The binder covers a mostly helical surface of a PIN domain-containing protein from Alphaproteobacteria, where leucines and a methionine lie among charged and polar side chains. Structures and outcomes here are computed, not measured: each effect on binding is inferred from how well a predicted complex fits together.

Target: MSDAVLDSSAVLALLLAEPGADKVRSALPGALLSTVNFAEIVSKLCERGMPADQARAAIETIGVEIVDFDLDQACITGDLRNRTRSAGLSLGDRACLALASSRKLPAITADTAWTTLPNFEIIAIRGSGT

Starting binder, a nanobody: QVQLQESGGGLVQPGGSLRLSCAASGDISNIFFMGWYRQSPGKQRELVATILRSGIAAHVYSVKGRFTISRENAKNAWYLQMNSLKPEDTGVYYCHAALREDSSSWGQGTQVTVSS

Predicted structure:
């Protein structure tokens, strides 16, 4: 059983019972979530009127290890911009990859554009096999 | 276009239980998450509990351990099981649906009165 880092889209798929949720559920033992991606998920839920403490409780219920975003990760996140430009990844996406890179773990995402990135181990929970 | 109808309110003694129901109709697939709110006399409407489409729920501190929000998929119904009721739980309880289109829908409310 391998550990993995979840991006925001993977966690949201689980929380909202969207396509790919079963793959995310299977990966929950040993899964990590950066506090940057945590913030994105809270933001998405709060936009629809959920108080932040309720959003936090919902995320914590899934049992992932929440990992603080530190200065080393911040530098990796910044450095990744050029290496990920072709996939159009956000700052939050690169924060997920920074954690995955620093821990030498795969990243799990609902965004198939990540599968085009060289030198990352990406597990897509949706999409074709292109 | 989601319509919500609450039921199950009433008068109950302290320590008693009630189960509130919220029946939803219309475009159910458009619901992002559901919540129960309450409005106590002289106060603003406040959140009590939320439930996501996955069934993952969260409750505010004052009701944690006493109230449980749940969903019955086969009936398009949501519930609030209220145990160990206290006089401060008295109020009008509203079902709320947050919709994917940045809108929401509210029920009309059901009265809960906890009193000897």
């Amino acid at each position: 059983m391998s550990d993995a880092v979840l991006d925001s889209s993977a966690v949201l798929a689980l929380l909202l019972a969207e396509p790919g949720a079963d793959k995310v559920r299977s990966a929950l033992p040993g899964a990590l979530l950066s506090t940057v991606n945590f913030a994105e998920i809270v933001s998405k839920l709060c936009e629809r009127g959920m108080p932040a403490d309720q959003a936090r409780a919902a995320i914590e219920t899934i049992g992932v290890e929440i990992v603080d975003f530190d200065l080393d990760q911040a530098c990796i996140t910044g450095d990744l911009r050029n290496r990920t430009r072709s996939a159009g990844l956000s700052l939050g996406d690169r924060a997920c990859l920074a954690l995955a890179s620093s821990r030498k773990l795969p990243a799990i995402t609902a965004d198939t554009a990540w599968t085009t990135l060289p030198n990352f181990e990406i597990i897509a929970i949706r999409g074709s096999g292109t | 276009q989601v319509q919500l109808q609450e039921s199950g309110g009433g008068l109950v003694q302290p320590g008693g239980s009630l189960r509130l129901s919220c029946a939803a109709s219309g475009d159910i697939s458009n619901i992002f998450f559901m919540g129960w709110y309450r409005q106590s006399p002289g106060k603003q409407r406040e959140l009590v509990a939320t439930i996501l489409r996955s069934g993952i729920a969260a409750h505010v501190y004052s009701v944690k351990g006493r109230f449980t929000i749940s969903r019955e998929n086969a009936k398009n119904a949501w519930y609030l099981q209220m145990n160990s009721l206290k006089p401060e739980d008295t109020g009008v309880y509203y079902c709320h649906a947050a919709l994917r289109e940045d809108s929401s829908s509210w029920g009309q409310g059901t009265q809960v009165t906890v009193s000897s």

Numbering runs sequentially along each chain, not by an antibody scheme, and swaps are always in the binder. Initially, its CDR1 and CDR3 loops meet the target around R48, while CDR2 stretches from target L15 and L16 to Q54 and T61.

## Variant 1

Q: Does F32->L retain, exceed or fall short of the starting design's predicted binding?

A: It roughly retains it. In CDR1, F32 rests against target L16, L45 and R48. The smaller leucine reaches only R48, and binder R53 loses its hydrogen bond to the target's L16 backbone. These contacts seem dispensable here, but with no gain, the starting design stays.

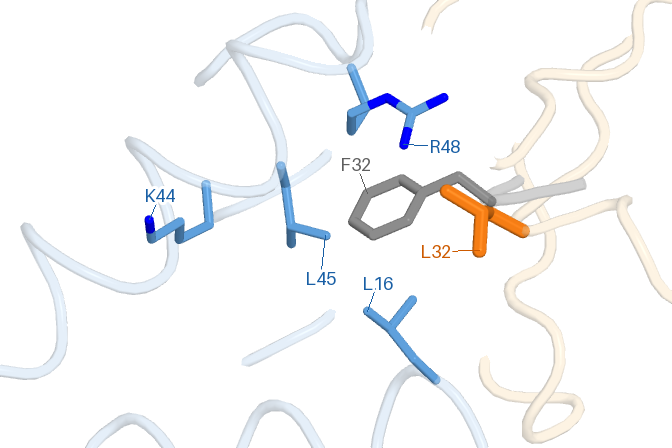
F32->L beside target L16, L45 and R48, with the old side chain gray, the new one orange and target residues blue. Only one of the repeated predictions is pictured each time, with dashes for its possible hydrogen bonds; the discussion ignores those that don't recur across predictions.

## Variant 2

Q: Does F33->H reduce predicted affinity for the target?

A: Yes, it does. This CDR1 phenylalanine lies against target R48 and M50, whereas histidine keeps only M50. A more polar ring may suit these long side chains less well, and a new hydrogen bond from binder T50 to target Q54 does not compensate.

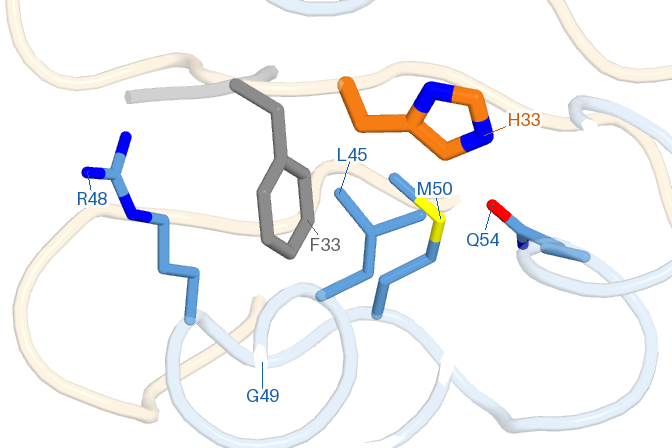
F33->H with target R48, G49 and M50.

## Variant 3

Q: Is F33->Y/S54->M harmful or helpful?

A: Very harmful, the model suggests, and no reliable complex emerges. In CDR2, S54 originally hydrogen-bonds to the target's L15 backbone. Methionine replaces its hydroxyl with bulk, while tyrosine enlarges the ring beside target R48 and M50. Either could be responsible.

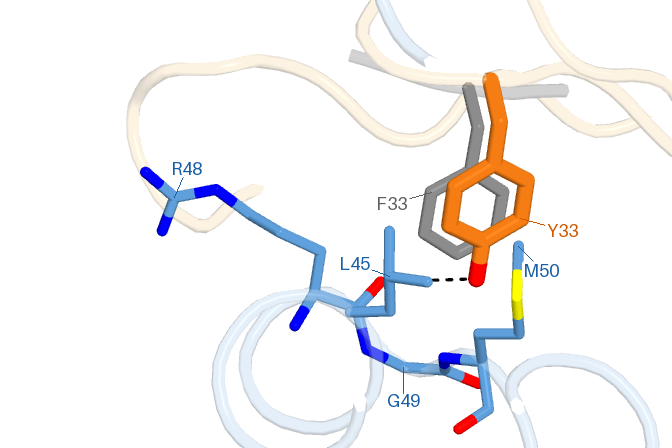
The F33->Y swap near target L45, R48 and M50.

## Variant 4

Q: What is the predicted binding consequence of L99->M?

A: Enhanced binding, making this the best design so far. In CDR3, the backbone of L99 hydrogen-bonds to target R48, which M99 only grazes. Elsewhere, binder F33 gains contact with target G49, and binder T50 trades contact with target M50 for a hydrogen bond to Q54. The benefit may be indirect, through a slightly different seating.

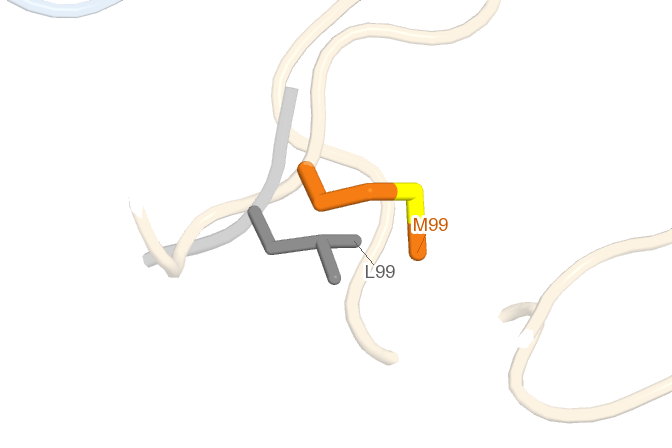
L99->M, with no target residue close enough to draw.

## Variant 5

Q: Does L52->A/A58->G strengthen or weaken the modelled complex?

A: It weakens it greatly, leaving no dependable binding arrangement. In CDR2, L52 touches target L15 and M50, and binder A58 touches target Q54 and A57. Both swaps remove nonpolar surface, and glycine adds flexibility, so either might undermine the fit.

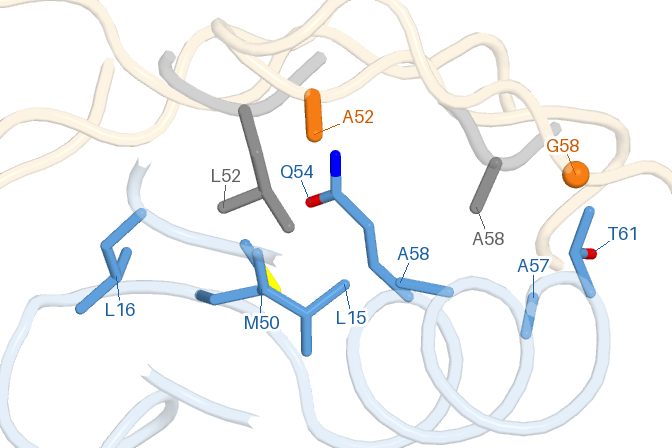
L52->A/A58->G facing target L15, M50, Q54 and A57.

## Variant 6

Q: Does F33->M/R53->I match, exceed or fall short of the best design so far in predicted binding?

A: It falls far short. Of the target residues that F33 covers, R48, G49 and M50, methionine keeps only M50. In CDR2, isoleucine touches target L16 as arginine did, but neighbouring S54 loses its backbone-to-backbone hydrogen bond with target L15. This variant alone cannot divide the blame.

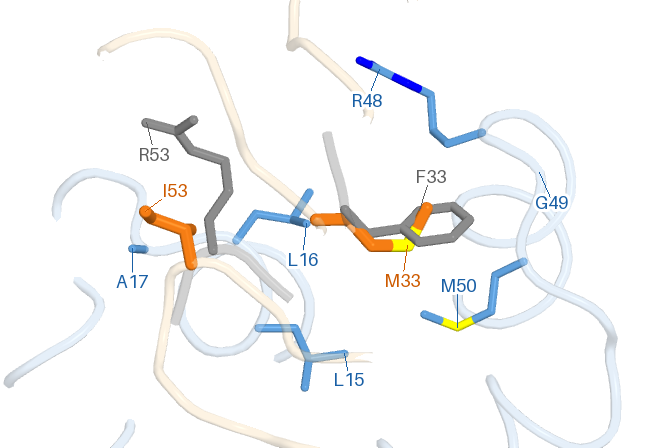
F33->M/R53->I near target L16, R48 and M50.

## Variant 7

Q: Does R100->F lower the binder's predicted affinity?

A: Yes, it lowers it. The backbone of CDR3 residue R100 hydrogen-bonds to target R48, while F100 makes only glancing contact. Phenylalanine has the same backbone groups, so the lost bond suggests that the loop shifts unfavorably in this setting.

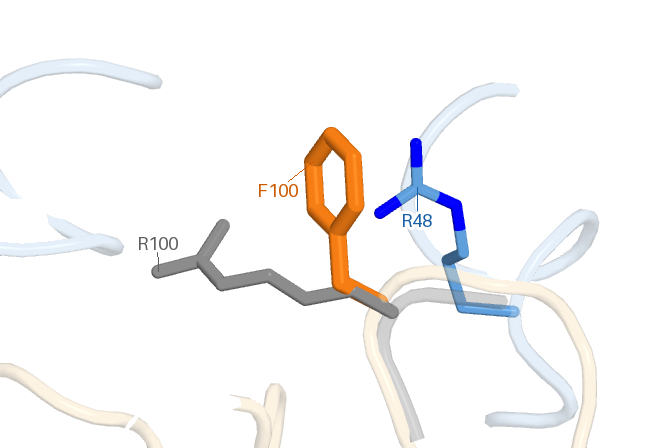
R100->F beside target R48.

## Variant 8

Q: Is F33->Y on its own harmful or helpful?

A: Harmful, by prediction. Tyrosine still touches target G49 and M50 and adds hydrogen bonds to their backbones, but loses phenylalanine's contact with R48. The new bonds may not repay the cost of accommodating a hydroxyl and stripping away its water.

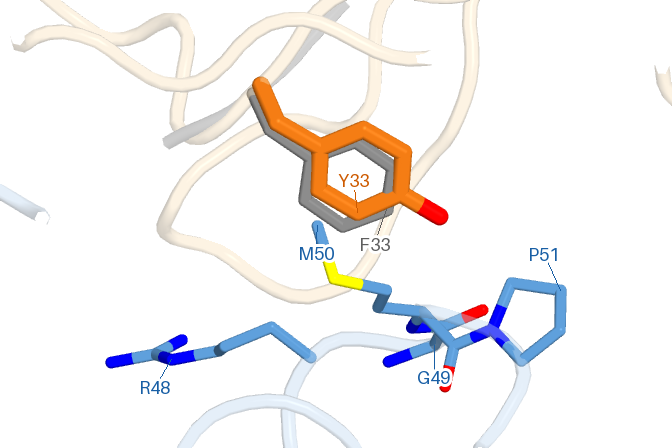
F33->Y with target R48, G49, M50 and P51.

## Variant 9

Q: How does F32->L/S54->F affect predicted binding?

A: Binding is sharply reduced, and the model cannot place the binder with confidence. The swaps shrink the side chain facing target L16, L45 and R48 and replace the serine bonded to target L15 with a large ring. Since F32->L was tolerated in the starting design, suspicion falls on position 54.

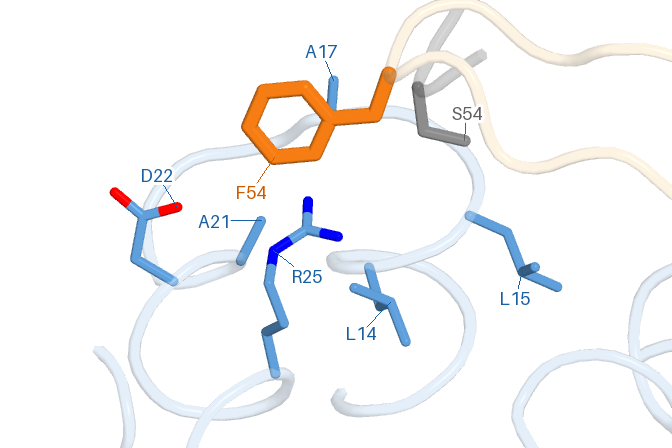
The S54->F swap near target L14, L15, A17 and R25.

## Variant 10

Q: Is F33->N/T50->R expected to strengthen or weaken the complex?

A: To weaken it severely, with no trustworthy pose. Asparagine removes the ring covering target R48, G49 and M50. Arginine puts a long, charged side chain in CDR2 where threonine hydrogen-bonds to target Q54. Crowding is plausible, but neither swap is isolated.

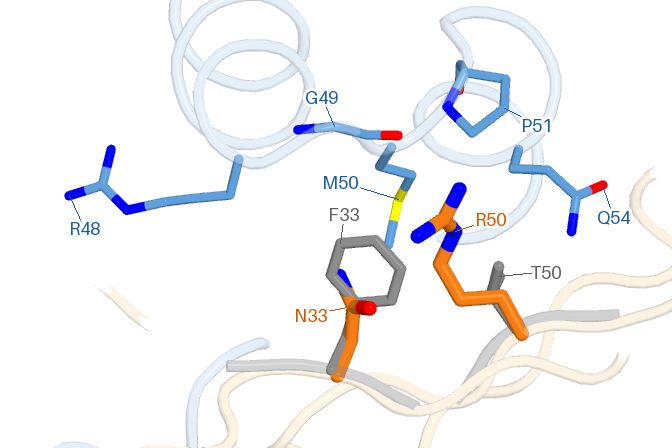
F33->N/T50->R laid onto the earlier design's pose, near target R48, M50 and Q54.

## Variant 11

Q: Does A58->F retain, exceed or fall short of the predicted binding of the best design so far?

A: It falls short. Phenylalanine touches the same target residues as alanine, Q54 and A57. Binder F33 loses target G49, although binder M99 gains a backbone hydrogen bond to target R48. The ring may simply push against a helix that alanine already fits.

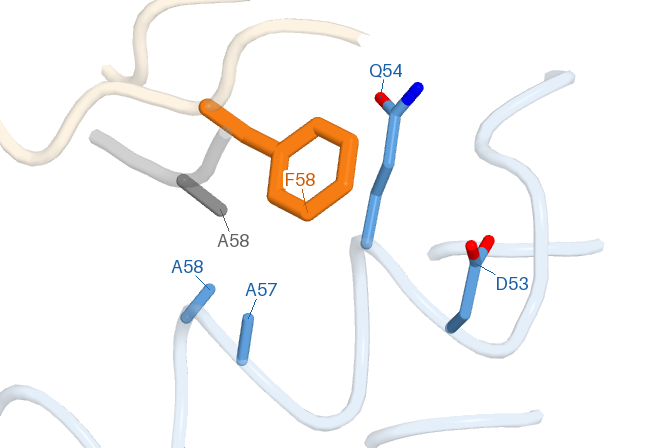
A58->F against target D53, Q54 and A57.

## Variant 12

Q: Does F33->A/R53->I reduce predicted affinity?

A: No, it raises it, and both swaps join L99->M in the best design so far. Alanine gives up the ring's contacts and only brushes target M50 and Q54, while I53 keeps contact with target L16. Binder F32 now reaches target M50, and framework Y37 meets target P51 and hydrogen-bonds to Q54. Removing the ring may let these residues settle closer. Variant 6 differs only at position 33, so alanine clearly outperforms methionine there; isoleucine's own contribution is unknown.

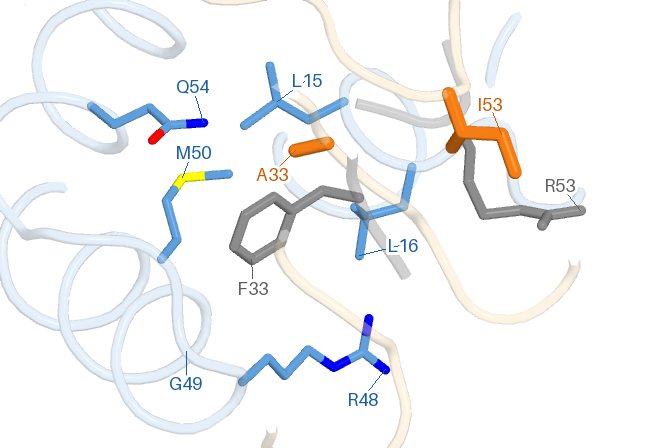
F33->A/R53->I near target L16, M50 and Q54.

## Variant 13

Q: Is A98->D/S104->A harmful or helpful?

A: Harmful, according to the prediction. These CDR3 positions keep their contacts with target M50 and G49, respectively, and both D98 and binder H96 gain hydrogen bonds to target Q54. Binder S54, however, loses target A17. Burying a charge beside methionine may be costly, though losing the serine hydroxyl could also matter.

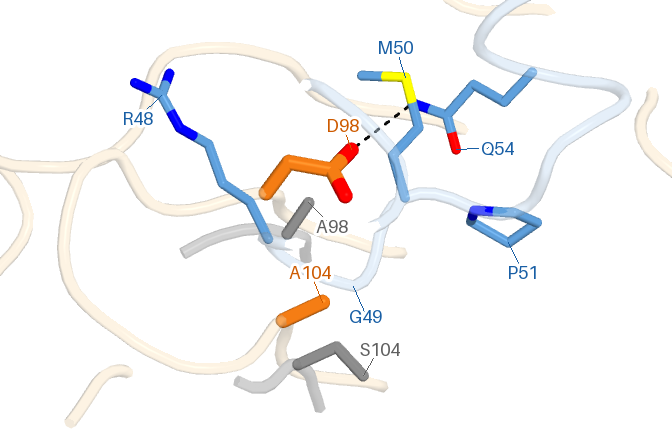
A98->D/S104->A with target G49, M50 and Q54.

## Variant 14

Q: What does R100->F/D102->S mean for predicted binding?

A: Enhanced binding, and both swaps enter the best design so far. R100 now sits near the like charge of target R48, and phenylalanine removes that repulsion while making little contact itself. D102 only skims target E47 and R48, whereas serine hydrogen-bonds to the E47 backbone. R100->F alone was unfavorable earlier, so the difference may lie in its partner swap or the changed interface.

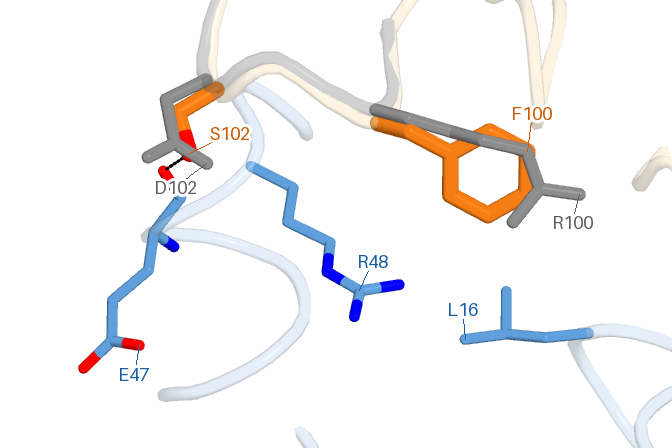
R100->F/D102->S beside target E47 and R48.

## Variant 15

Q: Does A58->L strengthen or weaken the predicted complex?

A: It weakens it greatly. Leucine keeps alanine's contacts with target A57 and T61 and adds the target's A58. Yet binder Y37 loses its hydrogen bond to target Q54, and binder L52 and I56 lose target A58 and I62, respectively. As with phenylalanine, extra bulk seems to displace useful contacts elsewhere.

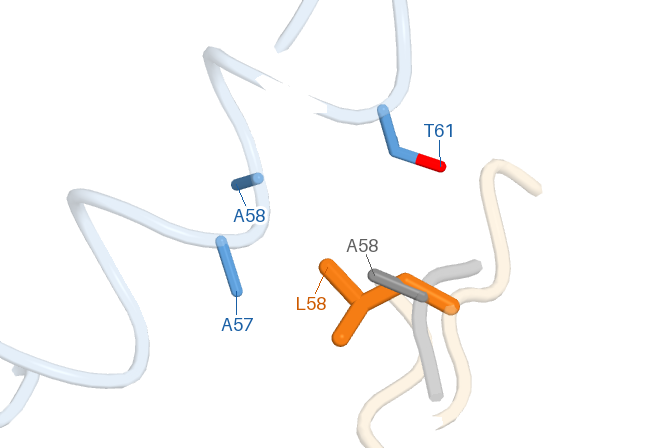
A58->L against target A57, A58 and T61.

## Variant 16

Q: Does I53->L/S102->G keep, exceed or fall short of the predicted binding of the best design so far?

A: It falls short. Isoleucine rests against target L16, but leucine, equally nonpolar and differently branched, finds no stable contact. Glycine loses serine's hydrogen bond to target E47 and merely skirts E47, R48 and G49. Either loss could explain the decline.

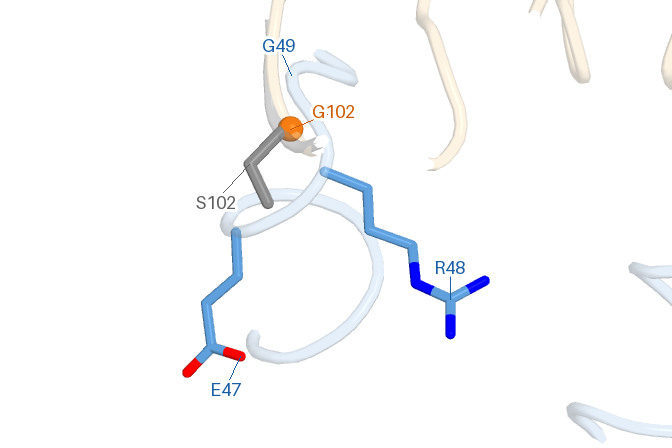
The S102->G swap near target E47, R48 and G49.

## Variant 17

Q: Does L52->W/I56->K reduce predicted affinity?

A: Yes, by a large margin. Tryptophan keeps leucine's contacts with target L15 and A58 and adds M50. In CDR2, I56 nestles among target L14, L15 and I62, whereas lysine hardly reaches T61 and I62. Binder S54 loses its hold on target L15 and A17, though binder Y37 gains a hydrogen bond to target D53. A charge facing a nonpolar patch, an oversized ring, or both may unseat the loop.

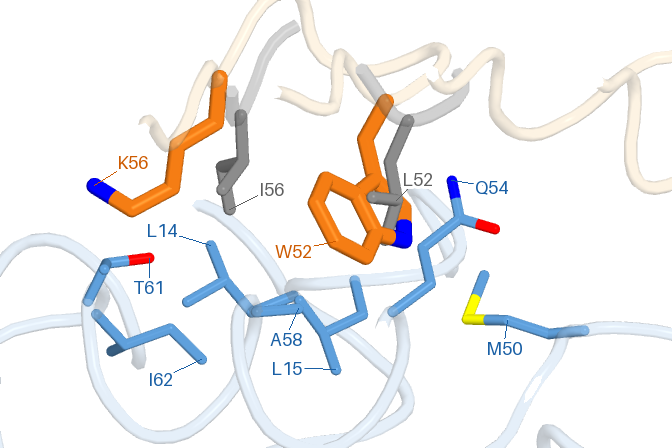
L52->W/I56->K among target L14, L15, M50 and I62.

## What the predictions favor

The best design overall is variant 14, carrying F33->A/R53->I/L99->M/R100->F/D102->S. It is predicted to bind far better than the starting design, with a confidently modelled interface.

Final binder: QVQLQESGGGLVQPGGSLRLSCAASGDISNIFAMGWYRQSPGKQRELVATILISGIAAHVYSVKGRFTISRENAKNAWYLQMNSLKPEDTGVYYCHAAMFESSSSWGQGTQVTVSS

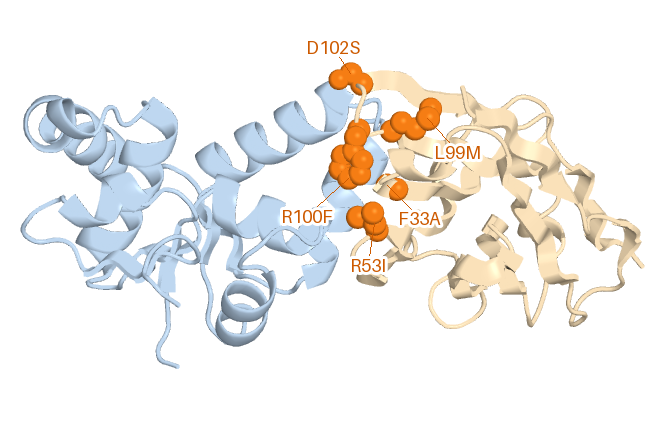
The whole final complex, with the target pale blue, the binder pale orange and the side chains that differ from the start as orange spheres.

The predictions favor moderately sized nonpolar side chains against the target's L14, L15, L16 and I62, supplied by binder L52, I53 and I56, with F32 bridging target L16, R48 and M50. Small or neutral polar groups provide the hydrogen bonds: binder S54 to the target's L15 backbone, binder Y37 and T50 to target Q54, and binder S102 to the target's E47 backbone.

Alanine is favored at binder position 58, facing target A57 and T61, and at position 33 when paired with I53. In CDR3, the models prefer M99 and the uncharged F100 and S102 pair near target E47 and R48.

They discourage enlarging binder position 58 and putting histidine, tyrosine or methionine at 33. On the weaker evidence of paired swaps, they also discourage bulk at 54, a much smaller or larger residue at 52, and charge at 50, 56 or 98. An added contact appears worthwhile on this surface only when the surrounding fit survives it.